The target is a bacterial helix-turn-helix transcriptional regulator.

Target sequence: MQRNRRPSLQTLRVLAALAERPRDWLYGLEIAERTALKSGSLYPILIRCAERGLLESQWLDPIEPGRPPRHAYRILPAGIRALEEAGGSSAPTTNPITSSREYFA

Starting nanobody binder, numbered sequentially along the chain: EVQLVESGGGLVQPGGSLRLSCAASGFTSPLIYVIGWVRRAPGKGEELVARILVITGRTSYADSVKGRFTISADISKNTAYLQMNSLRVEDTAVYYCARGPPFGGGTVSGFDYWGQGTLVTVSS

The two are predicted to dock like this:
């Protein structure tokens, strides 16, 4: 039995917030707003998650000229898997009422 | 075994209120999932009316219900709720509770577990 690697609640909040828009790059300020975490808690989580390959970061140039680049973050497939494992869900079953939902947002 | 069971539907007059419940079982924890309410009116497609990402508390609503409906979750009871106020005839539908991953809860196709539905009829 592997005892380690269970993400903290704060880490799960960060991963879940990024997973809402998994193709989007989010800046730290938006992540802080979505998770209600202060920067002193948030930044170490982002660093550790990036080191573990759960998310990636890149420097993005701002649209406004003269402002410095900022780190943006995006969840990776491993981060999505970590969320699924933390949820402990069994394999999805076919829903007999709504088995295929190709409807649009 | 994973089950979502809706309750609280019924007949109500326009302007009235109802509270729907969605009891979840067979899940380890709903914390990292989105819970949503989807309705299907006669002759119409499915509409996602409300969703909540349980672990952060973030919600969103269809424009048709904003200001009238409120989604919430009680983690200790593994239950989600939809408070429906100021009901209108066009709110008449079968309401389904559904669960999905965080990226899937913005559309109906992103939900992977569904309840049986509960009928809400708004009529004088």
């Amino acid at each position: 039995m592997q005892r380690n690697r269970r993400p903290s609640l704060q880490t799960l909040r960060v991963l879940a917030a990024l997973a809402e828009r998994p193709r989007d790059w989010l800046y730290g300020l938006e992540i802080a707003e979505r998770t209600a975490l202060k920067s002193g808690s948030l930044y170490p989580i982002l660093i550790r998650c990036a080191e573990r390959g759960l998310l990636e970061s890149q420097w993005l140039d701002p649209i406004e000229p003269g402002r410095p680049p900022r780190h943006a973050y995006r969840i990776l497939p491993a981060g999505i898997r970590a969320l699924e494992e933390a949820g402990g869900s069994s394999a999805p079953t076919t829903n007999p009422i709504t088995s295929s939902r190709e409807y649009f947002a | 075994e994973v089950q979502l069971v809706e309750s609280g539907g019924g007949l109500v007059q326009p302007g009235g209120s109802l509270r729907l419940s969605c009891a979840a079982s067979g899940f380890t924890s709903p914390l990292i999932y989105v819970i949503g309410w989807v309705r299907r009116a006669p002759g119409k497609g499915e509409e996602l009316v409300a969703r909540i990402l349980v672990i952060t508390g973030r919600t969103s609503y269809a424009d048709s219900v904003k200001g009238r409906f409120t989604i919430s979750a009680d983690i200790s009871k593994n239950t989600a709720y939809l408070q429906m106020n100021s009901l209108r005839v066009e709110d008449t539908a079968v309401y389904y509770c559904a669960r999905g991953p965080p990226f899937g809860g913005g559309t109906v196709s992103g939900f992977d577990y569904w309840g049986q539905g509960t009928l809400v009829t708004v009529s004088s």

All structures and changes in binding described here are computed predictions, not measurements.

## Candidate 1

What do Y33T in the binder's CDR1, I55E in CDR2 and P102G in CDR3 do together?

Result: The candidate ranks far worse than the start, which remains the incumbent. In the start, binder Y33 hydrogen-bonds to target S89, binder I55 rests against target L9, L12 and R13, and binder P102 meets target A16, A19 and E20. The variant cannot be placed reliably. A charge beside the leucines is a plausible cost, but no edit is tested alone.

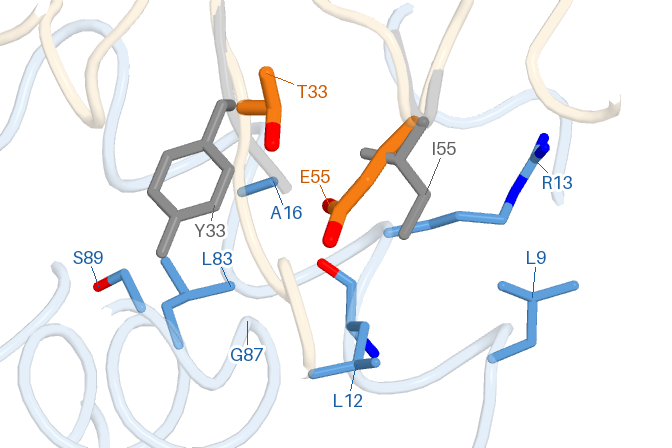
I55E and Y33T, laid onto the earlier pose, near target L9, L12, R13 and S89, with old side chains gray, new ones orange and target residues blue. Only one of the repeated predictions is pictured each time, with dashes for its possible hydrogen bonds; only those that persist from model to model count as bonds in the text.

## Candidate 2

How does the binder fare with L53S in CDR2 and S109G in CDR3?

Result: It is predicted to bind far more weakly, and its position is uncertain. Binder L53 covers target A16 and E20 in the incumbent, whereas binder S109 only grazes target R101. Losing leucine's nonpolar surface against the helix seems the likelier cause.

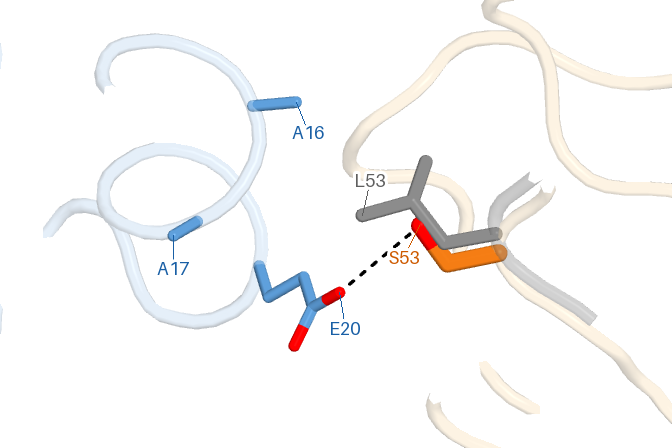
L53S beside target A16, A17 and E20.

## Candidate 3

What follows from Y33N in CDR1 with D112I in CDR3?

Result: The calculation strongly disfavors the pair and settles on no clear complex. Asparagine may be too short to reach target G87 and S89 as the tyrosine does. Binder D112 has no stable target partner, though replacing it could affect its own loop.

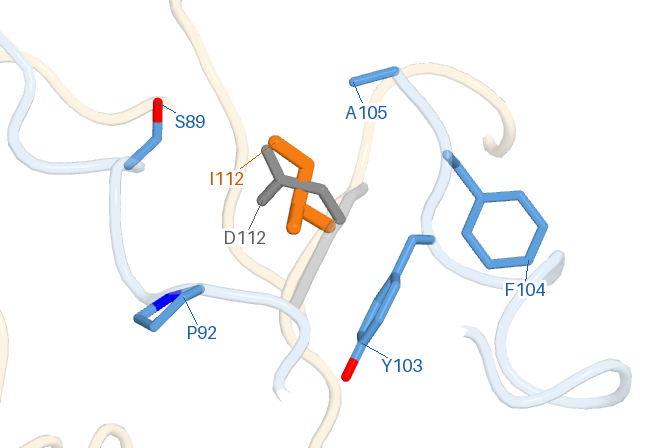
D112I with target S89, P92 and F104.

## Candidate 4

Where does a binder with T28H and Y33G in CDR1 and F103L in CDR3 rank?

Result: It ranks far worse, with no dependable placement. In the incumbent, binder T28 hydrogen-bonds to the backbone of target G88, and binder F103 lies against target P22 and I80. With Y33 also gone, the binder gives up aromatic surface in both loops, which may contribute.

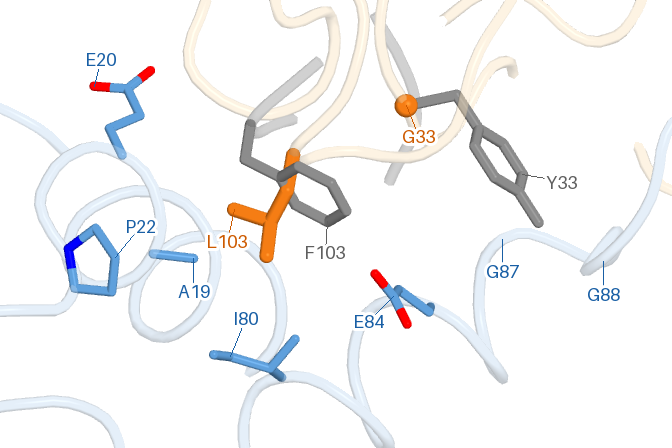
F103L and Y33G near target P22, I80, G87 and G88.

## Candidate 5

What is the effect of R51K in CDR2 plus D112P in CDR3?

Result: Predicted binding is weaker, and the arrangement is unresolved. Binder R51 forms a salt bridge with target E20. Lysine keeps the charge but has less reach and a different hydrogen-bonding geometry, while proline constrains the CDR3 backbone. Either could be responsible.

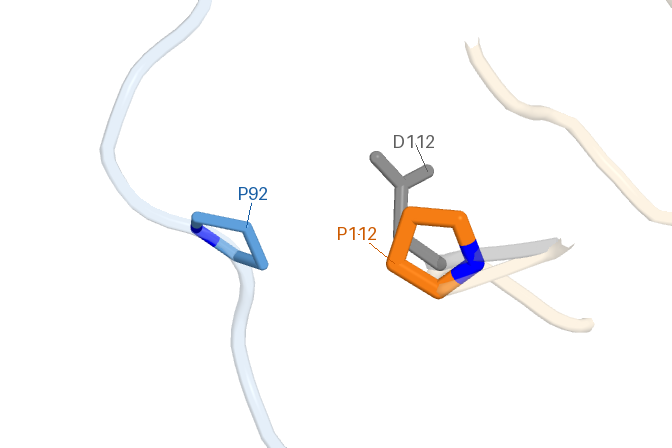
D112P, laid onto the earlier pose, near target P92.

## Candidate 6

How do Y33P, L53I and F103L, one in each CDR, compare with the incumbent?

Result: Together they rank far worse and yield no trustworthy pose. The binder loses the rings that meet target G87, P22 and I80, and isoleucine branches differently from leucine beside target A16. All the replacements are nonpolar, so shape may matter as well as hydrophobicity.

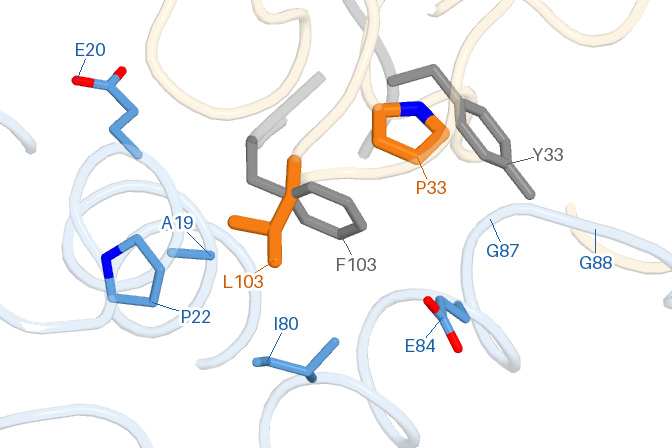
F103L and Y33P near target P22, I80 and G87.

## Candidate 7

What happens with F103Y alone, in CDR3?

Result: The candidate ranks better and becomes the incumbent. Binder Y103 keeps the backbone hydrogen bond with target A19 and the packing against target P22 and I80. It also packs against A19 and gains a hydrogen bond to target E84. The added hydroxyl appears to suit a nonpolar patch with an acidic edge, although the pose also shifts.

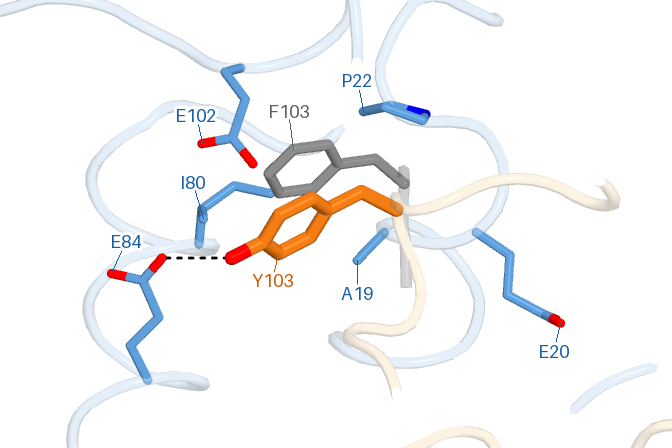
F103Y among target A19, P22, I80 and E84.

## Candidate 8

How does the calculation treat T56S in CDR2?

Result: The edit is disfavored. Binder T56 leans on target R13, while serine only brushes target R34. The binder shifts and picks up contacts elsewhere, including its I32 against target L12, but these evidently do not compensate. Threonine's methyl group may help seat the loop.

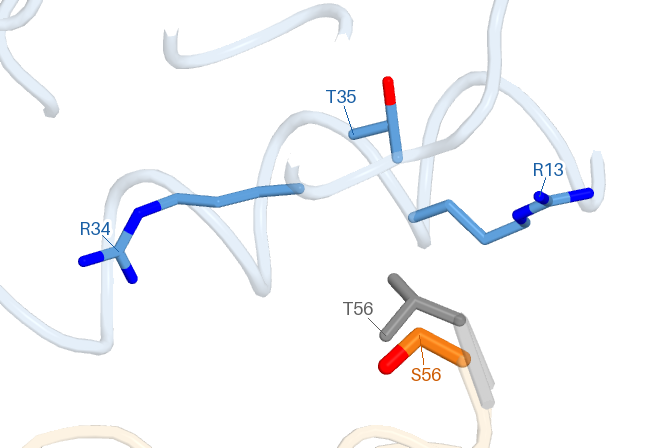
T56S beside target R13, R34 and T35.

## Candidate 9

What comes of combining R58Y in CDR2 with D112Q in CDR3?

Result: This binder is predicted to bind more tightly, and both edits carry forward. Binder R58 holds a positive charge close to target R34, and tyrosine keeps that contact without the repulsion. Binder Q112 reaches target P92. In the shifted pose, binder I32 gains target L12 and A86, while binder P102 loses target A19. Charge relief is a reasonable explanation, but the credit cannot be divided.

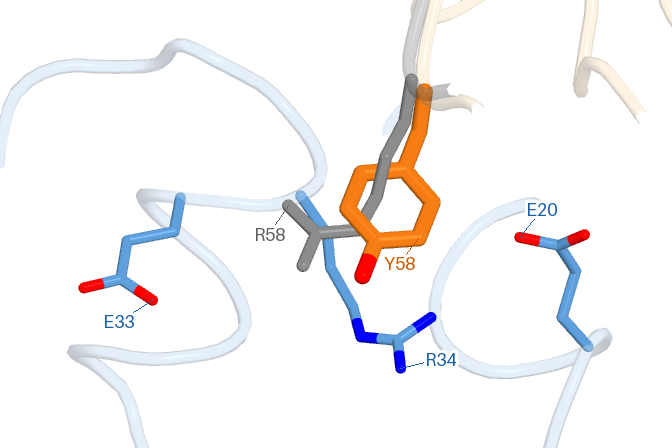
R58Y near target E20, E33 and R34.

## Candidate 10

What does Y58L do at the same CDR2 position?

Result: It ranks far worse, so tyrosine stays. Leucine still touches target R34, but binder T56 loses its hydrogen bond to the R34 backbone and its contact with target T35. Being uncharged is apparently not enough here. An aromatic face may suit the arginine better and hold the neighboring loop residues in place.

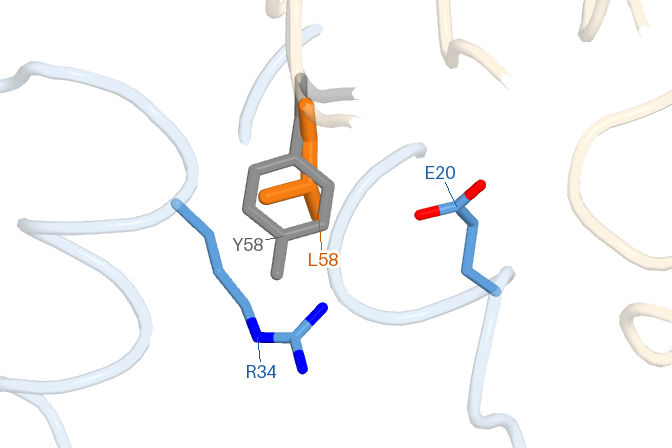
Y58L beside target E20 and R34.

## Candidate 11

How does the binder respond to I32L in CDR1 with P102Y and S109G in CDR3?

Result: Much weaker binding is predicted, without a well-defined complex. In the incumbent, binder I32 fits against target L12, L83 and A86, and binder P102 against target A16. Binder S109 has no lasting contact. Tyrosine may be too bulky for the proline's place, though the other edits could contribute.

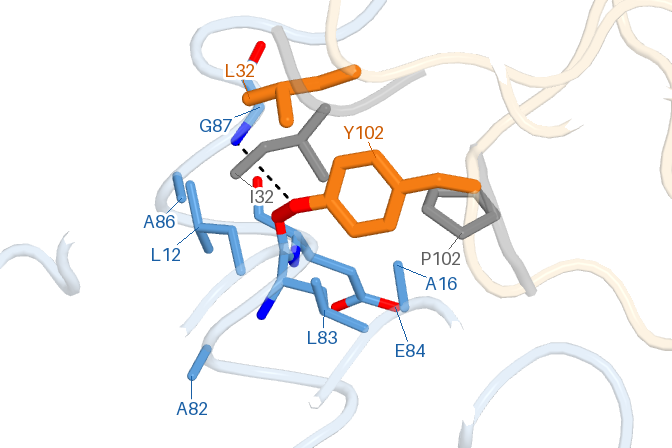
P102Y and I32L near target L12, A16, L83 and A86.

## Candidate 12

Where do I55Y in CDR2 and V108I in CDR3 leave the design?

Result: It is strongly disfavored, and its orientation is unclear. Binder V108 does not consistently touch the target in the incumbent, so suspicion falls on binder position 55. A large ring with a polar tip may fit poorly against target L9, L12 and R13.

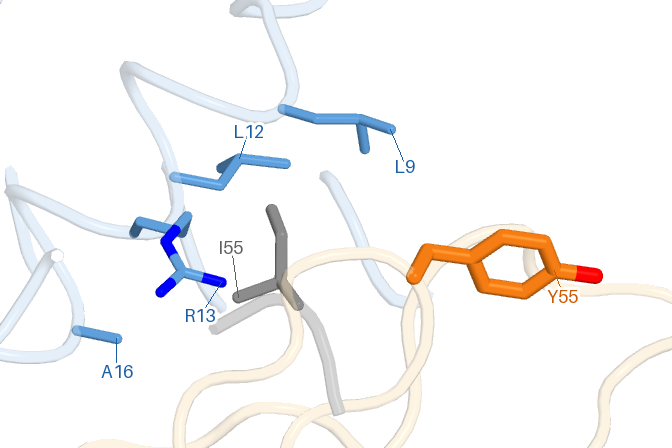
I55Y with target L9, L12, R13 and A16.

## Candidate 13

What is predicted for T107S in CDR3?

Result: The ranking is essentially unchanged, and the incumbent stays. Neither threonine nor serine makes a persistent contact with the target, so the methyl group probably has little to do at the interface.

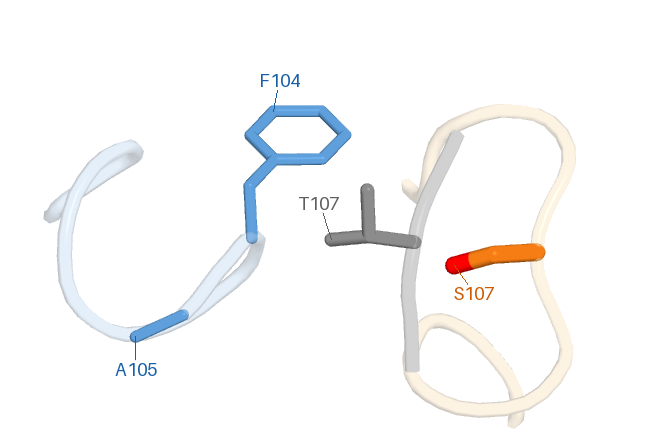
T107S with target F104 and A105.

## Candidate 14

How do P30N in CDR1 and T107D and Q112E in CDR3 fare together?

Result: The calculation favors them, and this candidate takes over as incumbent. Binder N30 keeps proline's contact with target G87 but not with A86. Binder E112 gives up target P92, and neither it nor binder D107 has a steady partner. These contacts do not explain the gain.

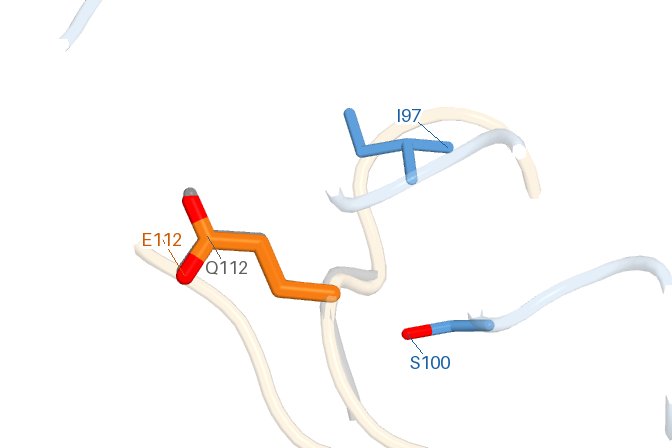
Q112E near target I97 and S100, with the old binder laid onto the new pose.

## Candidate 15

What happens when V34T in CDR1 accompanies P102Y in CDR3?

Result: The pair ranks far worse and cannot be positioned with confidence. Binder V34 only skims target E20, while binder P102 sits on target A16. As in candidate 11, replacing a compact, rigid residue with tyrosine may crowd the helix or reshape the loop, but again the edit is not isolated.

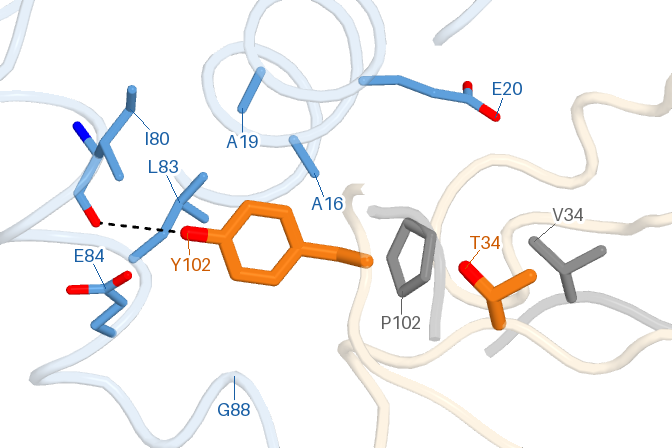
P102Y and V34T near target A16, A19 and E20.

## Candidate 16

What is the outcome of Y58R in CDR2 with P102F and Y103F in CDR3?

Result: The binder is expected to bind far more weakly, and no reliable structure emerges. Two edits restore starting residues, returning a positive charge to the position facing target R34 and removing the hydroxyl from the ring near target E84. The third adds bulk where proline meets target A16. All could contribute.

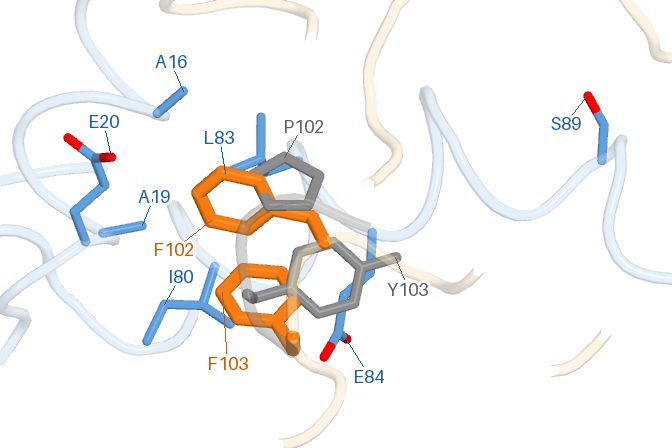
Y103F and P102F near target A16, I80, L83 and E84.

## Candidate 17

How does N30D in CDR1 rank when paired with I55F in CDR2?

Result: The combination ranks far worse, with an uncertain binding mode. Aspartate adds a charge where binder N30 touches target G87. Phenylalanine keeps binder position 55 nonpolar, so if that edit is the cause, its size or shape against target L9, L12 and R13 is the likely problem.

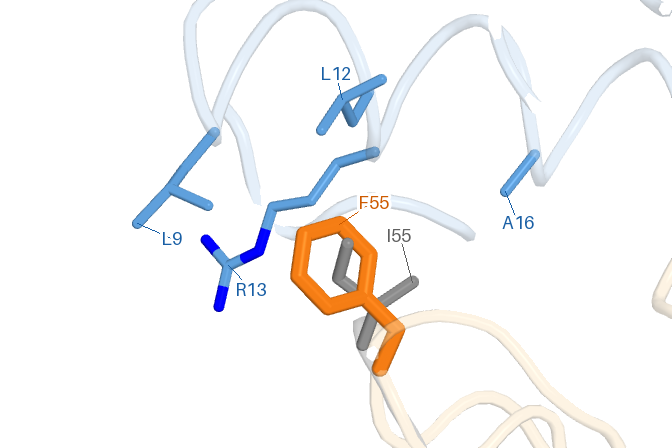
I55F beside target L9, L12, R13 and A16.

## Candidate 18

What do I32W and V34R, both in CDR1, do to predicted binding?

Result: Predicted binding becomes much weaker. Binder W32 keeps target L12 and A86 and adds L83 and G87, while binder R34 packs against target E20. However, the pose shifts and binder P102 loses target A16. The larger side chains may make their contacts at the expense of the overall fit.

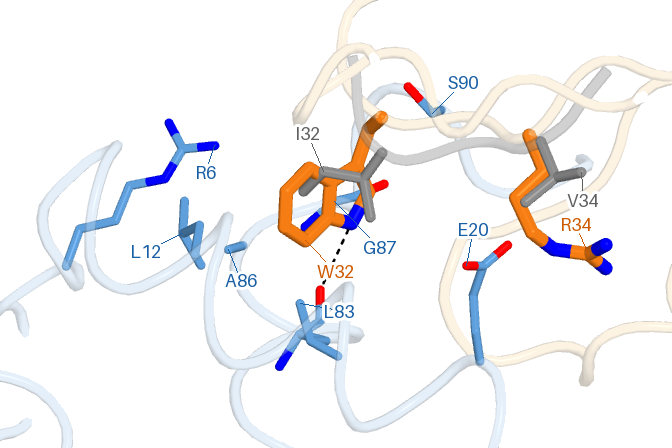
I32W and V34R among target L12, E20, L83, A86 and G87.

## Candidate 19

How does the design fare with T56E in CDR2 and E112I in CDR3?

Result: It is heavily disfavored, and no convincing pose is found. Binder T56 nestles against target R13 and T35 and hydrogen-bonds to the backbone of target R34, whereas binder E112 has no regular partner. Despite the nearby arginines, glutamate may be too long for the threonine's place, though E112I may also matter.

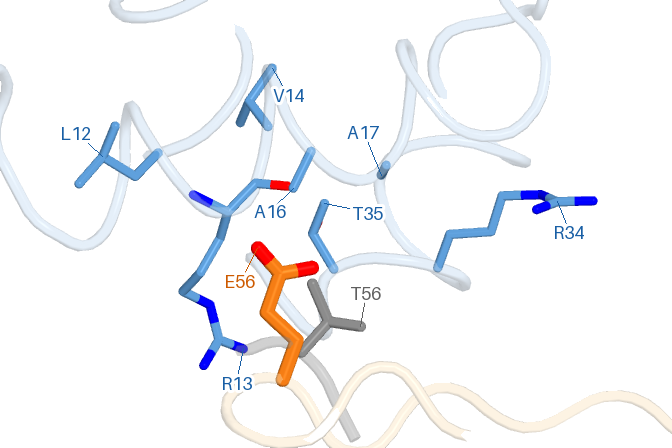
T56E, laid onto the earlier pose, near target R13, R34 and T35.

## What the target wants from a binder

Candidate 14 is the best design overall and ranks far better than the start, from which it differs by P30N, R58Y, F103Y, T107D and D112E.

Final sequence: EVQLVESGGGLVQPGGSLRLSCAASGFTSNLIYVIGWVRRAPGKGEELVARILVITGYTSYADSVKGRFTISADISKNTAYLQMNSLRVEDTAVYYCARGPPYGGGDVSGFEYWGQGTLVTVSS

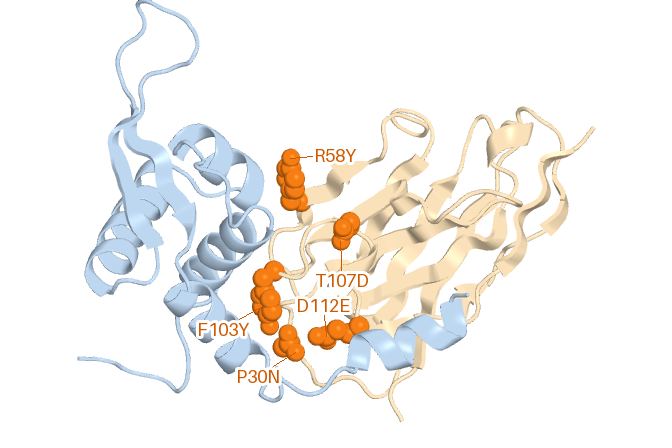
The whole final complex, with the target pale blue, the binder pale orange and the side chains that differ from the start as orange spheres.

The predictions favor compact nonpolar side chains along the target helix that runs through L9, L12 and A16. The binder supplies I32, L53, I55 and P102, with R51 forming a salt bridge to target E20. Support for these choices comes from the modelled contacts and from combined edits, so their individual weights are uncertain.

Single edits give firmer evidence at three binder positions. Tyrosine is favored over phenylalanine at 103, where it finally lies against target I80, L83 and E84. Tyrosine is strongly favored over leucine at 58, facing target R34. Threonine is favored over serine at 56, beside target R13, R34 and T35.

The binder's framework also takes part in the final model, although no candidate edits it. Its E46 forms a salt bridge with target R101, and its R40, E46, Y96 and W114 gather around target F104.

The calculation disfavors candidates with a charged or aromatic residue at binder position 55, glycine or an aromatic residue at 102, or added bulk at 32 and 34 together. Every candidate replacing binder Y33 also ranks far worse, though always with other edits, and that residue is not among the final contacts. Overall, the predictions favor keeping the close nonpolar fit and placing tyrosines at its charged edges.